Mutating an antibody Fv against FeoA1

The target is FeoA1 from Rhodospirillales (residues written without a prefix): MTHQELDGIVTLADLLPSQEAEIVRIETDDTVFKRRMQSLGVVLGTRVSLHRSAPLGDPRIYTLMGYSLGLRNAEARQIRVRVK

The starting Fv (heavy chain H:, light chain L:, each numbered sequentially): VH: QVQLQESGPGLVKPSETLSLTCTVSGGSIDDWLYSWGWIRQPPGKGLEWIGSILSNDITTYNPSLKSRVTISVDTSKNQFSLKMNSMTAADTAVYYCARADPYKDDSGIYIYGLAFAYWGQGTLVTVSS VL: QSALTQPPSVSGAPGQRVAISCTGSSANIGAGNEVHWYQQLPRTAPKLLIYGDSKRASGVPDRFSGSQSGTSASLVITGLQPEDEADYFCQSFLISQAVWVFGTGTKVTVL

Computed backbone of the complex, before any changes:
């Protein structure tokens, strides 16, 4: 168990349906992905929720900033959030 | 094929409340793929976004109008509505409803709610004493 | 305030190339916010023309193209046709403030 787990920090892929969270950071080696996510509003403090999943559970639809993003679970696992 | 049609009064008195309804046919307003917006255009001028509602009932509004605007959905009638309080002559415009469709960006990310792909014909609302 | 500025008008003869700029800032287009373009023929509703900076909507001829660079976006019409005479609006979602912003609009005149 990491210190992050004790502080209520999980990945975006860990959200349950309709659960709300707040973006903490993006943990990735892929600088192109990181920059794209930041340009889409995936930045510290942004409120985000899980809207729904595709039929096979991947990708999943996340609502933020008045719009939604479809992210694959591998992508969402790179985004740390704090559950409200 | 989805079609949107605005309905409501064409004339509103100053200080009164505008109520418009957008009727959706050829598609479901409850479809999670789509979000729905209201946009207006004063005669001879540009487009101004009023607000949008997502399929999960989250609304967003133009900050300059937010204090007097409400957007709502009636899924049983396949409609969404605009209510705007305290109308003035500056609110005279053609009012459009529109559907925002999903797309996939160049990075492979699916984006929902940002591009207005289908529009109603518009309805002129005149605010006059 | 308008975050997206367009020239009020541009003109060209049939067959020529015209370009319409949509100038934003480091807080929107320069931050990677995508730009969409709408065509509004006289006395009609706007029609989505270009989305996601450069993708053509269904039925839009390939003489219409869009691009983004720096803090600006551009719509280019090649092989200008009389039916292209219309108003053109860019639009972007200003993600930091959750606001859909339309550009100031450009009238294209075919000479």
């Amino acid at each position: 168990m990491t210190h992050q787990e004790l502080d209520g920090i999980v990945t975006l892929a860990d959200l349950l349906p309709s659960q709300e969270a707040e973006i903490v950071r993006i943990e990735t080696d892929d600088t192109v992905f990181k920059r794209r996510m930041q340009s889409l509003g995936v930045v510290l403090g942004t409120r985000v929720s899980l809207h729904r999943s595709a039929p096979l559970g991947d990708p999943r639809i996340y609502t933020l900033m008045g719009y939604s993003l479809g992210l694959r679970n591998a992508e969402a696992r790179q985004i740390r959030v704090r559950v409200k | 094929q989805v079609q949107l049609q605005e309905s409501g009064p064409g004339l509103v008195k100053p200080s009164e409340t505008l109520s418009l309804t957008c009727t959706v046919s050829g598609g479901s307003i409850d479809d999670w793929l789509y979000s729905w917006g209201w946009i207006r255009q004063p005669p001879g001028k540009g487009l101004e976004w009023i607000g949008s509602i997502l399929s999960n009932d989250i609304t967003t509004y133009n900050p300059s109008l937010k204090s007097r605007v409400t957007i709502s959905v009636d899924t049983s009638k396949n409609q969404f509505s605009l209510k705007m309080n305290s109308m003035t002559a500056a609110d005279t415009a053609v009012y459009y409803c529109a559907r925002a469709d999903p797309y996939k960006d160049d990075s492979g990310i699916y984006i929902y709610g940002l591009a207005f792909a289908y529009w109603g014909q518009g309805t002129l609302v005149t605010v006059s004493s | 305030q308008s975050a997206l500025t367009q020239p009020p008008s541009v003109s060209g003869a049939p067959g020529q190339r015209v370009a319409i700029s949509c100038t934003g800032s480091s807080a929107n287009i320069g931050a990677g916010n995508e730009v969409h373009w709408y065509q509004q023929l006289p006395r009609t509703a706007p029609k989505l023309l270009i989305y996601g900076d450069s993708k053509r909507a269904s039925g839009v001829p390939d003489r219409f193209s869009g691009s983004q660079s720096g803090t600006s976006a551009s719509l280019v019409i090649t092989g200008l046709q009389p039916e292209d005479e219309a108003d053109y609006f860019c639009q972007s979602f200003l993600i930091s403030q959750a606001v859909w912003v339309f550009g100031t609009g450009t009238k294209v005149t075919v000479l």

All structures and binding outcomes here are computed predictions, not measurements.

Design 1. Problem: If the Fv carries H:D105I/H:I109V/H:Y112N/L:S96D, does its predicted binding get stronger? Solution: No, it is predicted to weaken greatly, so the starting Fv remains the parent. In the parent's CDR-H3, H:Asp105 forms a salt bridge with Arg36, H:Ile109 rests against Met37 and Leu71, and H:Tyr112 covers Ile61, Ser68 and Leu69. L:Ser96 only grazes Met65. The variant cannot be placed reliably, but removing a charge partner and hydrophobic bulk together is a plausible cause.

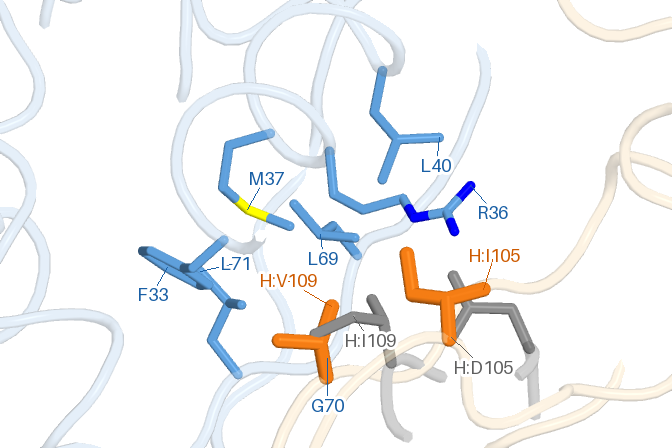
H:I109V and H:D105I near Arg36, Met37 and Leu71, with old side chains gray, new ones orange and target residues blue. In every panel, a dashed line is a polar contact in that particular model; the text goes by what most predictions agree on, which may be fewer bonds.

Design 2. Problem: Would H:Y112M/H:L114T/L:S96I be expected to compromise the Fv's hold? Solution: Yes, the predicted hold loosens. H:Met112 reaches the same residues as the tyrosine but lacks its backbone hydrogen bond to Ser68. Nearby in CDR-H3, the small, polar H:Thr114 gives up leucine's contact with Tyr67, and H:Ile111 leaves that ring too. New hydrogen bonds from H:Asn56 to Gly66 and Ser68 apparently do not compensate.

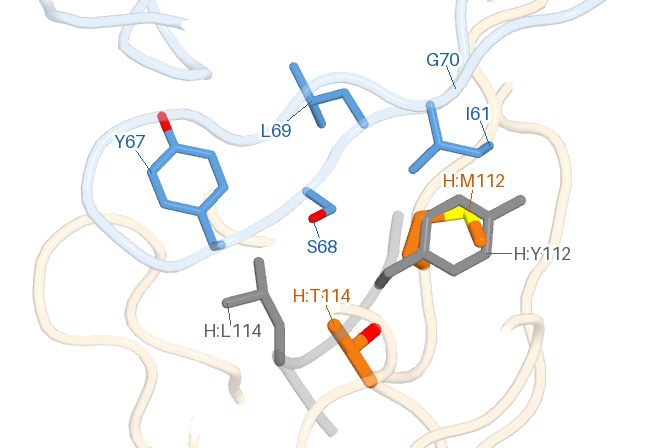
H:Y112M and H:L114T beside Ile61, Tyr67, Ser68 and Leu69.

Design 3. Problem: Up, down, or flat: predicted binding after H:N56R? Solution: Down. In CDR-H2, H:Asn56 lies against His51 and hydrogen-bonds to it, whereas the longer arginine finds no stable partner. The hydrogen bonds from H:Ser55 to His51 and from L:Gly32 to Arg36 also disappear. A short, neutral amide seems to suit this parent better.

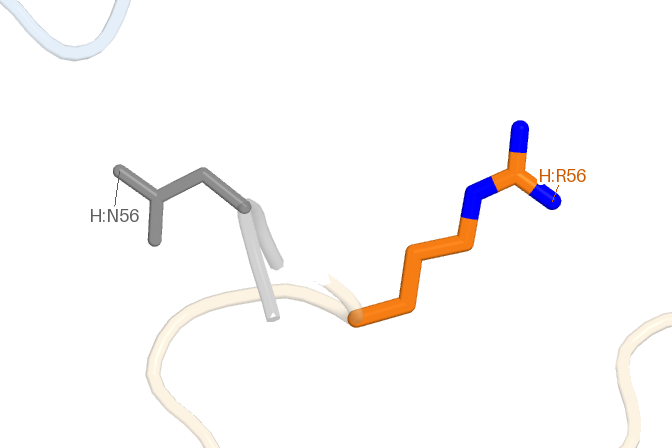
H:N56R, with the old binder laid onto the new pose and no target residue near enough to draw.

Design 4. Problem: If we swap in H:L54V/H:L114P/L:G32F, does the Fv hold on any differently? Solution: Yes, it is predicted to lose much of its hold. In the parent, H:Leu54 of CDR-H2 and H:Leu114 both touch Tyr67, while the backbone of L:Gly32 in CDR-L1 hydrogen-bonds to Arg36. No dependable pose emerges for the variant. Valine may fall short, proline may distort CDR-H3, or phenylalanine may crowd the target's helix.

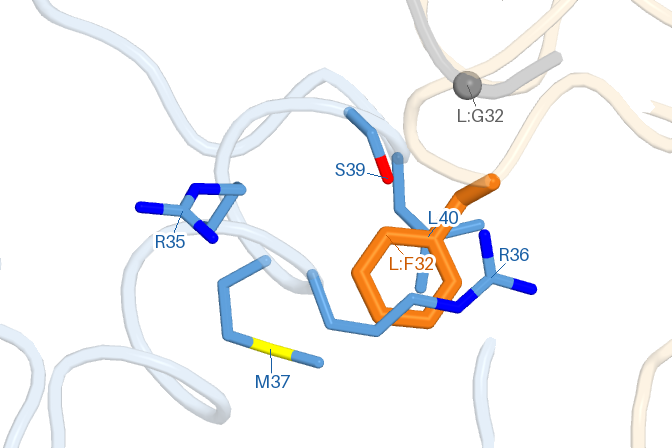
L:G32F laid onto the parent's pose near Arg36, Ser39 and Leu40.

Design 5. Problem: What is H:I109P/H:Y110K/L:F93L/L:S96M likely to do to binding? Solution: Diminish it sharply, the prediction says. The parent's H:Tyr110 pairs backbone to backbone with Gly70 on a target strand, and L:Phe93 of CDR-L3 meets Tyr67. Proline at H:109 could disturb that neighbouring pairing as well as the packing against Met37 and Leu71, but the new pose is too uncertain to tell.

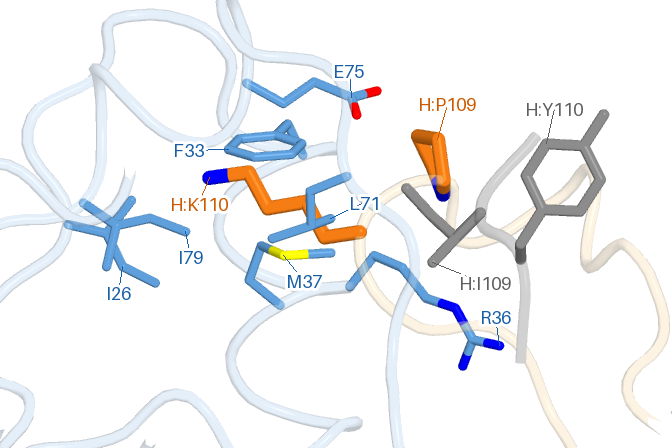
H:I109P and H:Y110K laid onto the parent's pose near Phe33, Met37 and Leu71.

Design 6. Problem: If the Fv carries H:I111F/H:Y112W/L:S96A, does its predicted binding get stronger? Solution: No, it is predicted to be far weaker. In the parent, H:Ile111 fits against Leu40 and Tyr67, next to the backbone bond between H:Tyr112 and Ser68. Enlarging two adjacent side chains may overfill this space, although there is no trustworthy structure of the variant to confirm it.

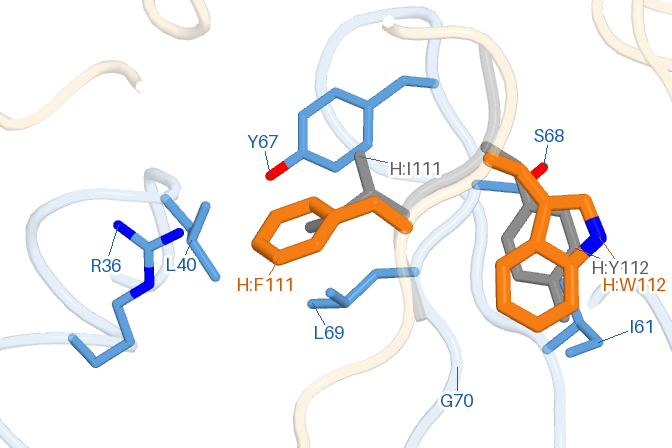
H:Y112W and H:I111F near Leu40, Ile61, Tyr67 and Ser68.

Design 7. Problem: Would H:T60K/H:D105E/H:Y112F/L:I95L be expected to compromise the hold? Solution: Yes, the predicted hold suffers badly. H:Glu105 keeps the Arg36 salt bridge, L:Leu95 still meets Leu40 and Tyr67, and H:Lys60 loses only a faint contact with Gly66. H:Phe112 preserves the ring's packing but not the backbone bond to Ser68. That bond may matter, yet the contacts do not fully explain so large a drop.

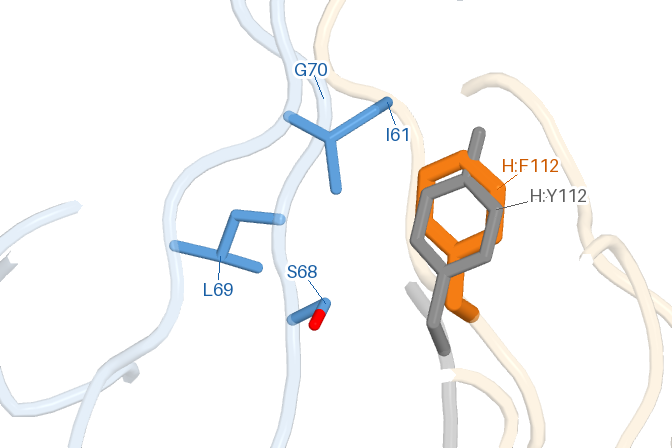
H:Y112F beside Ile61, Ser68, Leu69 and Gly70.

Design 8. Problem: Up, down, or flat: predicted binding after H:W32Y? Solution: Up, and this design becomes the parent. In CDR-H1, H:Trp32 lies against Arg52 and Ile61; tyrosine keeps Ile61 and trades Arg52 for Ala54 and Pro55. The smaller ring probably fits this nonpolar stretch of target loop better. H:Asn56 also gains a backbone hydrogen bond to Arg52, while L:Gly32 loses its bond to Arg36.

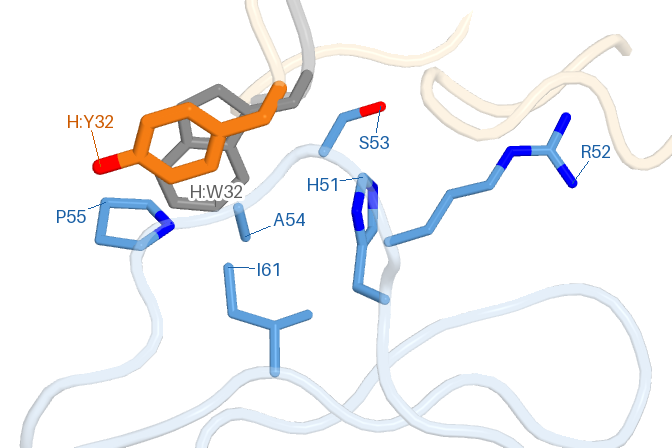
H:W32Y beside Arg52, Ala54, Pro55 and Ile61.

Design 9. Problem: If we swap in H:S55D, does the Fv hold on any differently? Solution: Yes, its modelled hold is far weaker. Aspartate keeps serine's hydrogen bond to His51, but H:Tyr32 loses Ala54, Pro55 and Ile61, while H:Leu33 comes into contact with His51 and Ile61. A larger, charged residue in CDR-H2 may therefore do its harm indirectly, by shifting CDR-H1.

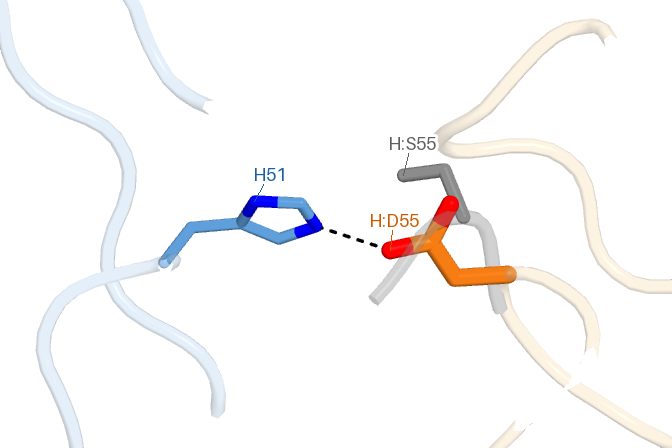
H:S55D beside His51.

Design 10. Problem: What is H:T60N/H:S107L/H:Y110W likely to do to binding? Solution: Enhance it, the prediction says, and all three mutations pass into the parent. Where H:Ser107 of CDR-H3 hardly reaches Arg36, leucine lies against Val32 and Arg36, and its backbone hydrogen-bonds to Arg72. H:Trp110 keeps the backbone pairing with Gly70 and adds packing there. H:Asn60 touches Gly66 as threonine does, and H:Asn56 loses its bond to Arg52. Extra nonpolar burial plausibly helps, but no single mutation can be credited.

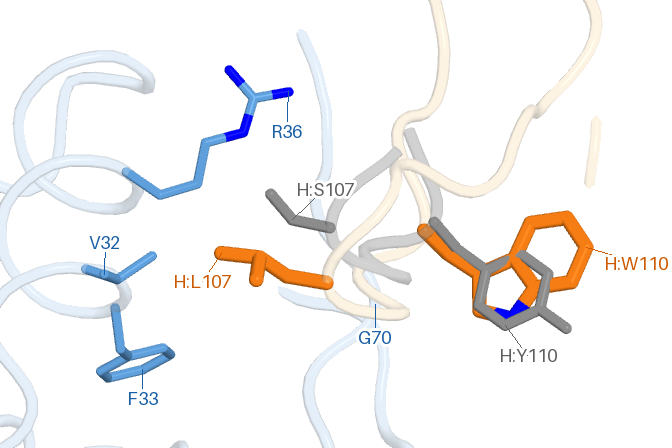
H:Y110W and H:S107L near Val32, Phe33, Arg36 and Gly70.

Design 11. Problem: If the Fv carries H:S55T/H:Y112V/L:G32P, does its predicted binding get stronger? Solution: No, it is predicted to fall steeply. H:Val112 retains the backbone bond to Ser68 but no longer reaches Ile61 or Leu69. H:Ile111 also leaves Tyr67, and L:Ala98 leaves Met65. These losses seem to outweigh the added contacts of H:Thr55 with His51 and of L:Pro32 with Ser39 and Leu40.

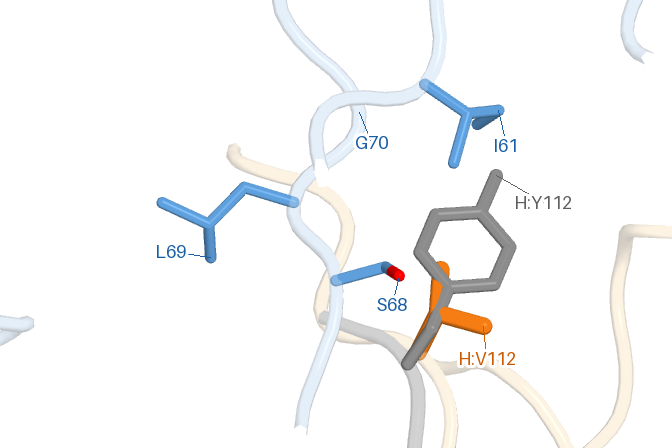
H:Y112V beside Ile61, Ser68 and Leu69.

Design 12. Problem: Would H:N56R/H:I111L/L:E34D/L:F93L be expected to compromise the hold? Solution: No, the predicted hold tightens, and this design becomes the parent. H:Leu111 meets Leu40 instead of Tyr67, the shorter L:Asp34 of CDR-L1 keeps the salt bridge to Arg36, and L:Leu93 stays on Tyr67. Elsewhere, H:Leu54 gains Thr63 and L:Ile95 gains Tyr67. H:Arg56 gives up His51 and Thr63, and since it is unfavorable alone in design 3, it may simply be carried along by better hydrophobic packing elsewhere.

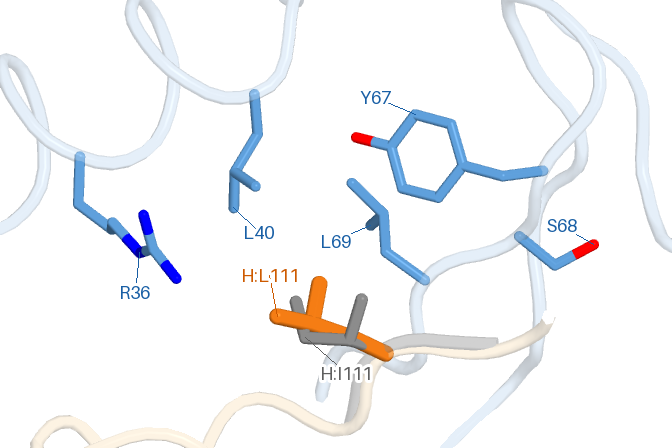
H:I111L near Arg36, Leu40 and Tyr67.

Design 13. Problem: Up, down, or flat: predicted binding after H:I109V? Solution: About flat, so the parent stays. Valine, one carbon smaller, loses Phe33 but keeps Met37 and Leu71, and a salt bridge appears between H:Asp57 and Arg52. This tolerance suggests that H:I109V is not the main problem in design 1, although the parent there is different.

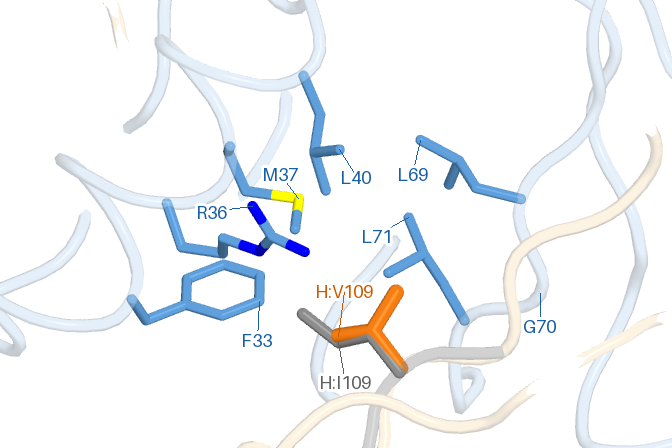
H:I109V near Phe33, Met37 and Leu71.

Design 14. Problem: If we swap in H:L114A, does the Fv hold on any differently? Solution: Yes, it is predicted to lose hold. Alanine no longer reaches Tyr67. The effect spreads to CDR-H2, where H:Leu54 leaves Thr63 and Tyr67 and H:Asn60 loses its hydrogen bond to the Gly66 backbone. This single mutation suggests that H:Leu114 both covers the aromatic ring and steadies the contacts around it.

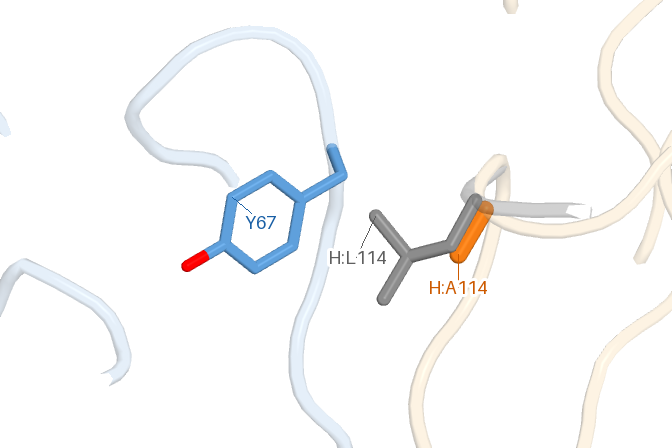
H:L114A beside Tyr67.

Design 15. Problem: What is L:I95L likely to do to binding? Solution: Little or nothing is predicted, and the parent keeps isoleucine. Both isomers touch Leu40 and Met65 from CDR-L3, with leucine exchanging Tyr67 for Gly41. Hydrophobic bulk seems to matter more here than where the side chain branches.

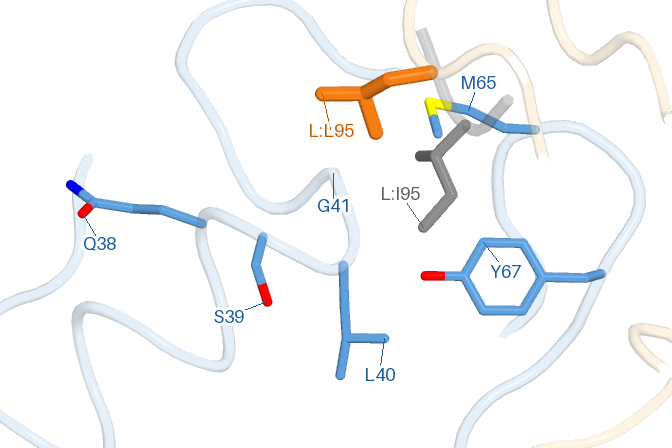
L:I95L near Leu40, Gly41, Met65 and Tyr67.

Design 16. Problem: If the Fv carries H:I58L, does its predicted binding get stronger? Solution: No, it is predicted to stay about the same, and the mutation is not kept. H:Ile58 in CDR-H2 only brushes Thr63, while leucine settles against it. A small contact with a partly polar residue probably buries too little surface to matter.

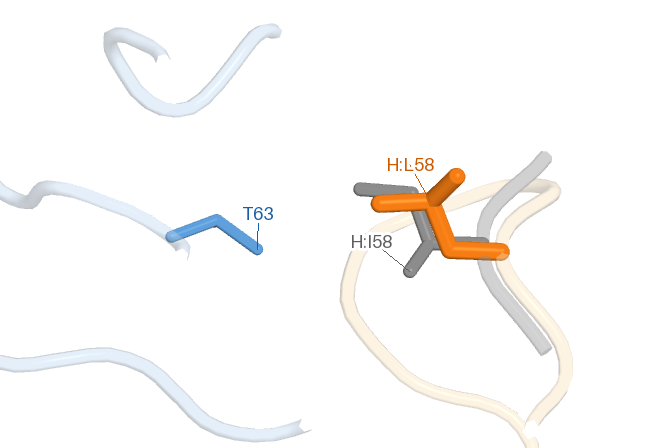
H:I58L beside Thr63.

Design 17. Problem: Would H:N60D/H:L107F/H:L114P be expected to compromise the hold? Solution: Yes, the predicted loss is large. H:Phe107 keeps Val32 and Arg36, but H:Asp60, lacking asparagine's amide donor, loses the hydrogen bond to the Gly66 backbone. H:Pro114 leaves Tyr67, and H:Leu54 slips from Thr63 and Tyr67 toward His51. The resemblance to design 14 implicates the loss of H:Leu114, at least in part. A new bond from L:Trp100 to Gly66 does not appear to compensate.

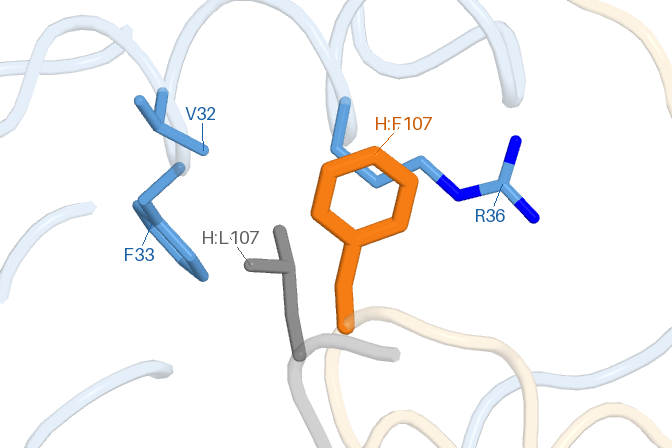
H:L107F near Val32, Phe33 and Arg36.

Design 18. Problem: Up, down, or flat: predicted binding after H:Y32R/H:L54F/H:L111G/L:G32L? Solution: Far down. H:Arg32 gives up tyrosine's packing against Ser53, Ala54, Pro55 and Ile61 and brings a positive charge close to Arg52, which likely repels it. H:Phe54 trades Thr63 and Tyr67 for Ser68, H:Gly111 has no side chain to offer Leu40, and L:Leu32 loses glycine's backbone bond to Arg36. Any of these could contribute.

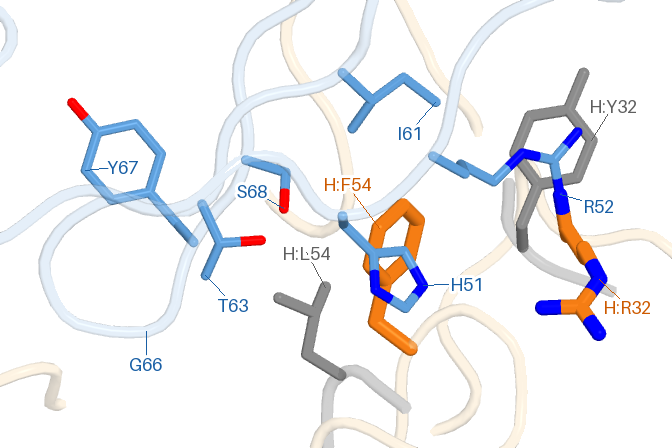
H:Y32R and H:L54F near Arg52, Ile61, Thr63, Tyr67 and Ser68.

The best overall is design 12, predicted to bind far better than the starting Fv. It carries H:W32Y/H:N56R/H:T60N/H:S107L/H:Y110W/H:I111L/L:E34D/L:F93L, and its interface is modelled with confidence.

Its sequence: VH: QVQLQESGPGLVKPSETLSLTCTVSGGSIDDYLYSWGWIRQPPGKGLEWIGSILSRDITNYNPSLKSRVTISVDTSKNQFSLKMNSMTAADTAVYYCARADPYKDDLGIWLYGLAFAYWGQGTLVTVSS VL: QSALTQPPSVSGAPGQRVAISCTGSSANIGAGNDVHWYQQLPRTAPKLLIYGDSKRASGVPDRFSGSQSGTSASLVITGLQPEDEADYFCQSLLISQAVWVFGTGTKVTVL

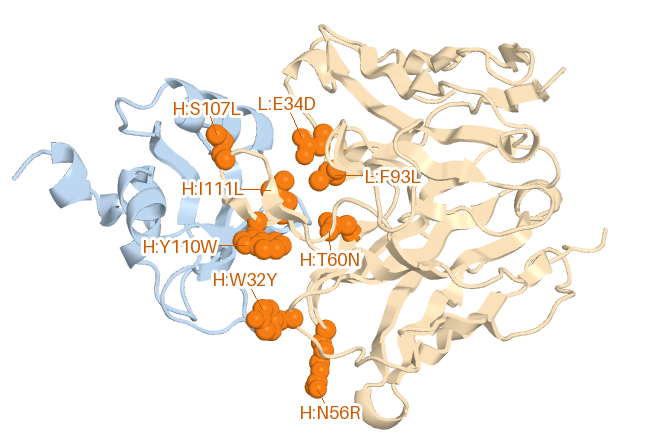
The whole final complex, with the target pale blue, the binder pale orange and side chains that differ from the start as orange spheres.

Against FeoA1, the predictions favor a CDR-H3 that pairs its backbone with the target strand, H:Trp110 with Gly70 and H:Tyr112 with Ser68, while hydrophobic side chains cover the neighbouring helix. H:Leu107 meets Val32, isoleucine or valine at H:109 meets Met37, and H:Leu111 meets Leu40. The acidic H:Asp105 and L:Asp34 match the charge of Arg36.

Around Tyr67, they favor sizeable aliphatic residues: leucine at H:54, H:114 and L:93, with isoleucine or leucine close by at L:95. Asparagine at H:60 supplies a hydrogen bond to the Gly66 backbone. The clearest preferences, each isolated by a single mutation, include tyrosine over tryptophan at H:32, against Ala54, Pro55 and Ile61, and leucine over alanine at H:114.

The predictions argue against shrinking H:Leu114 and against aspartate at H:55, and they give no support to H:Arg56 on its own. On evidence from combined mutations only, they also disfavor replacing H:Tyr112 or L:Gly32, putting proline at H:109 or H:114, and placing a positive charge beside Arg52.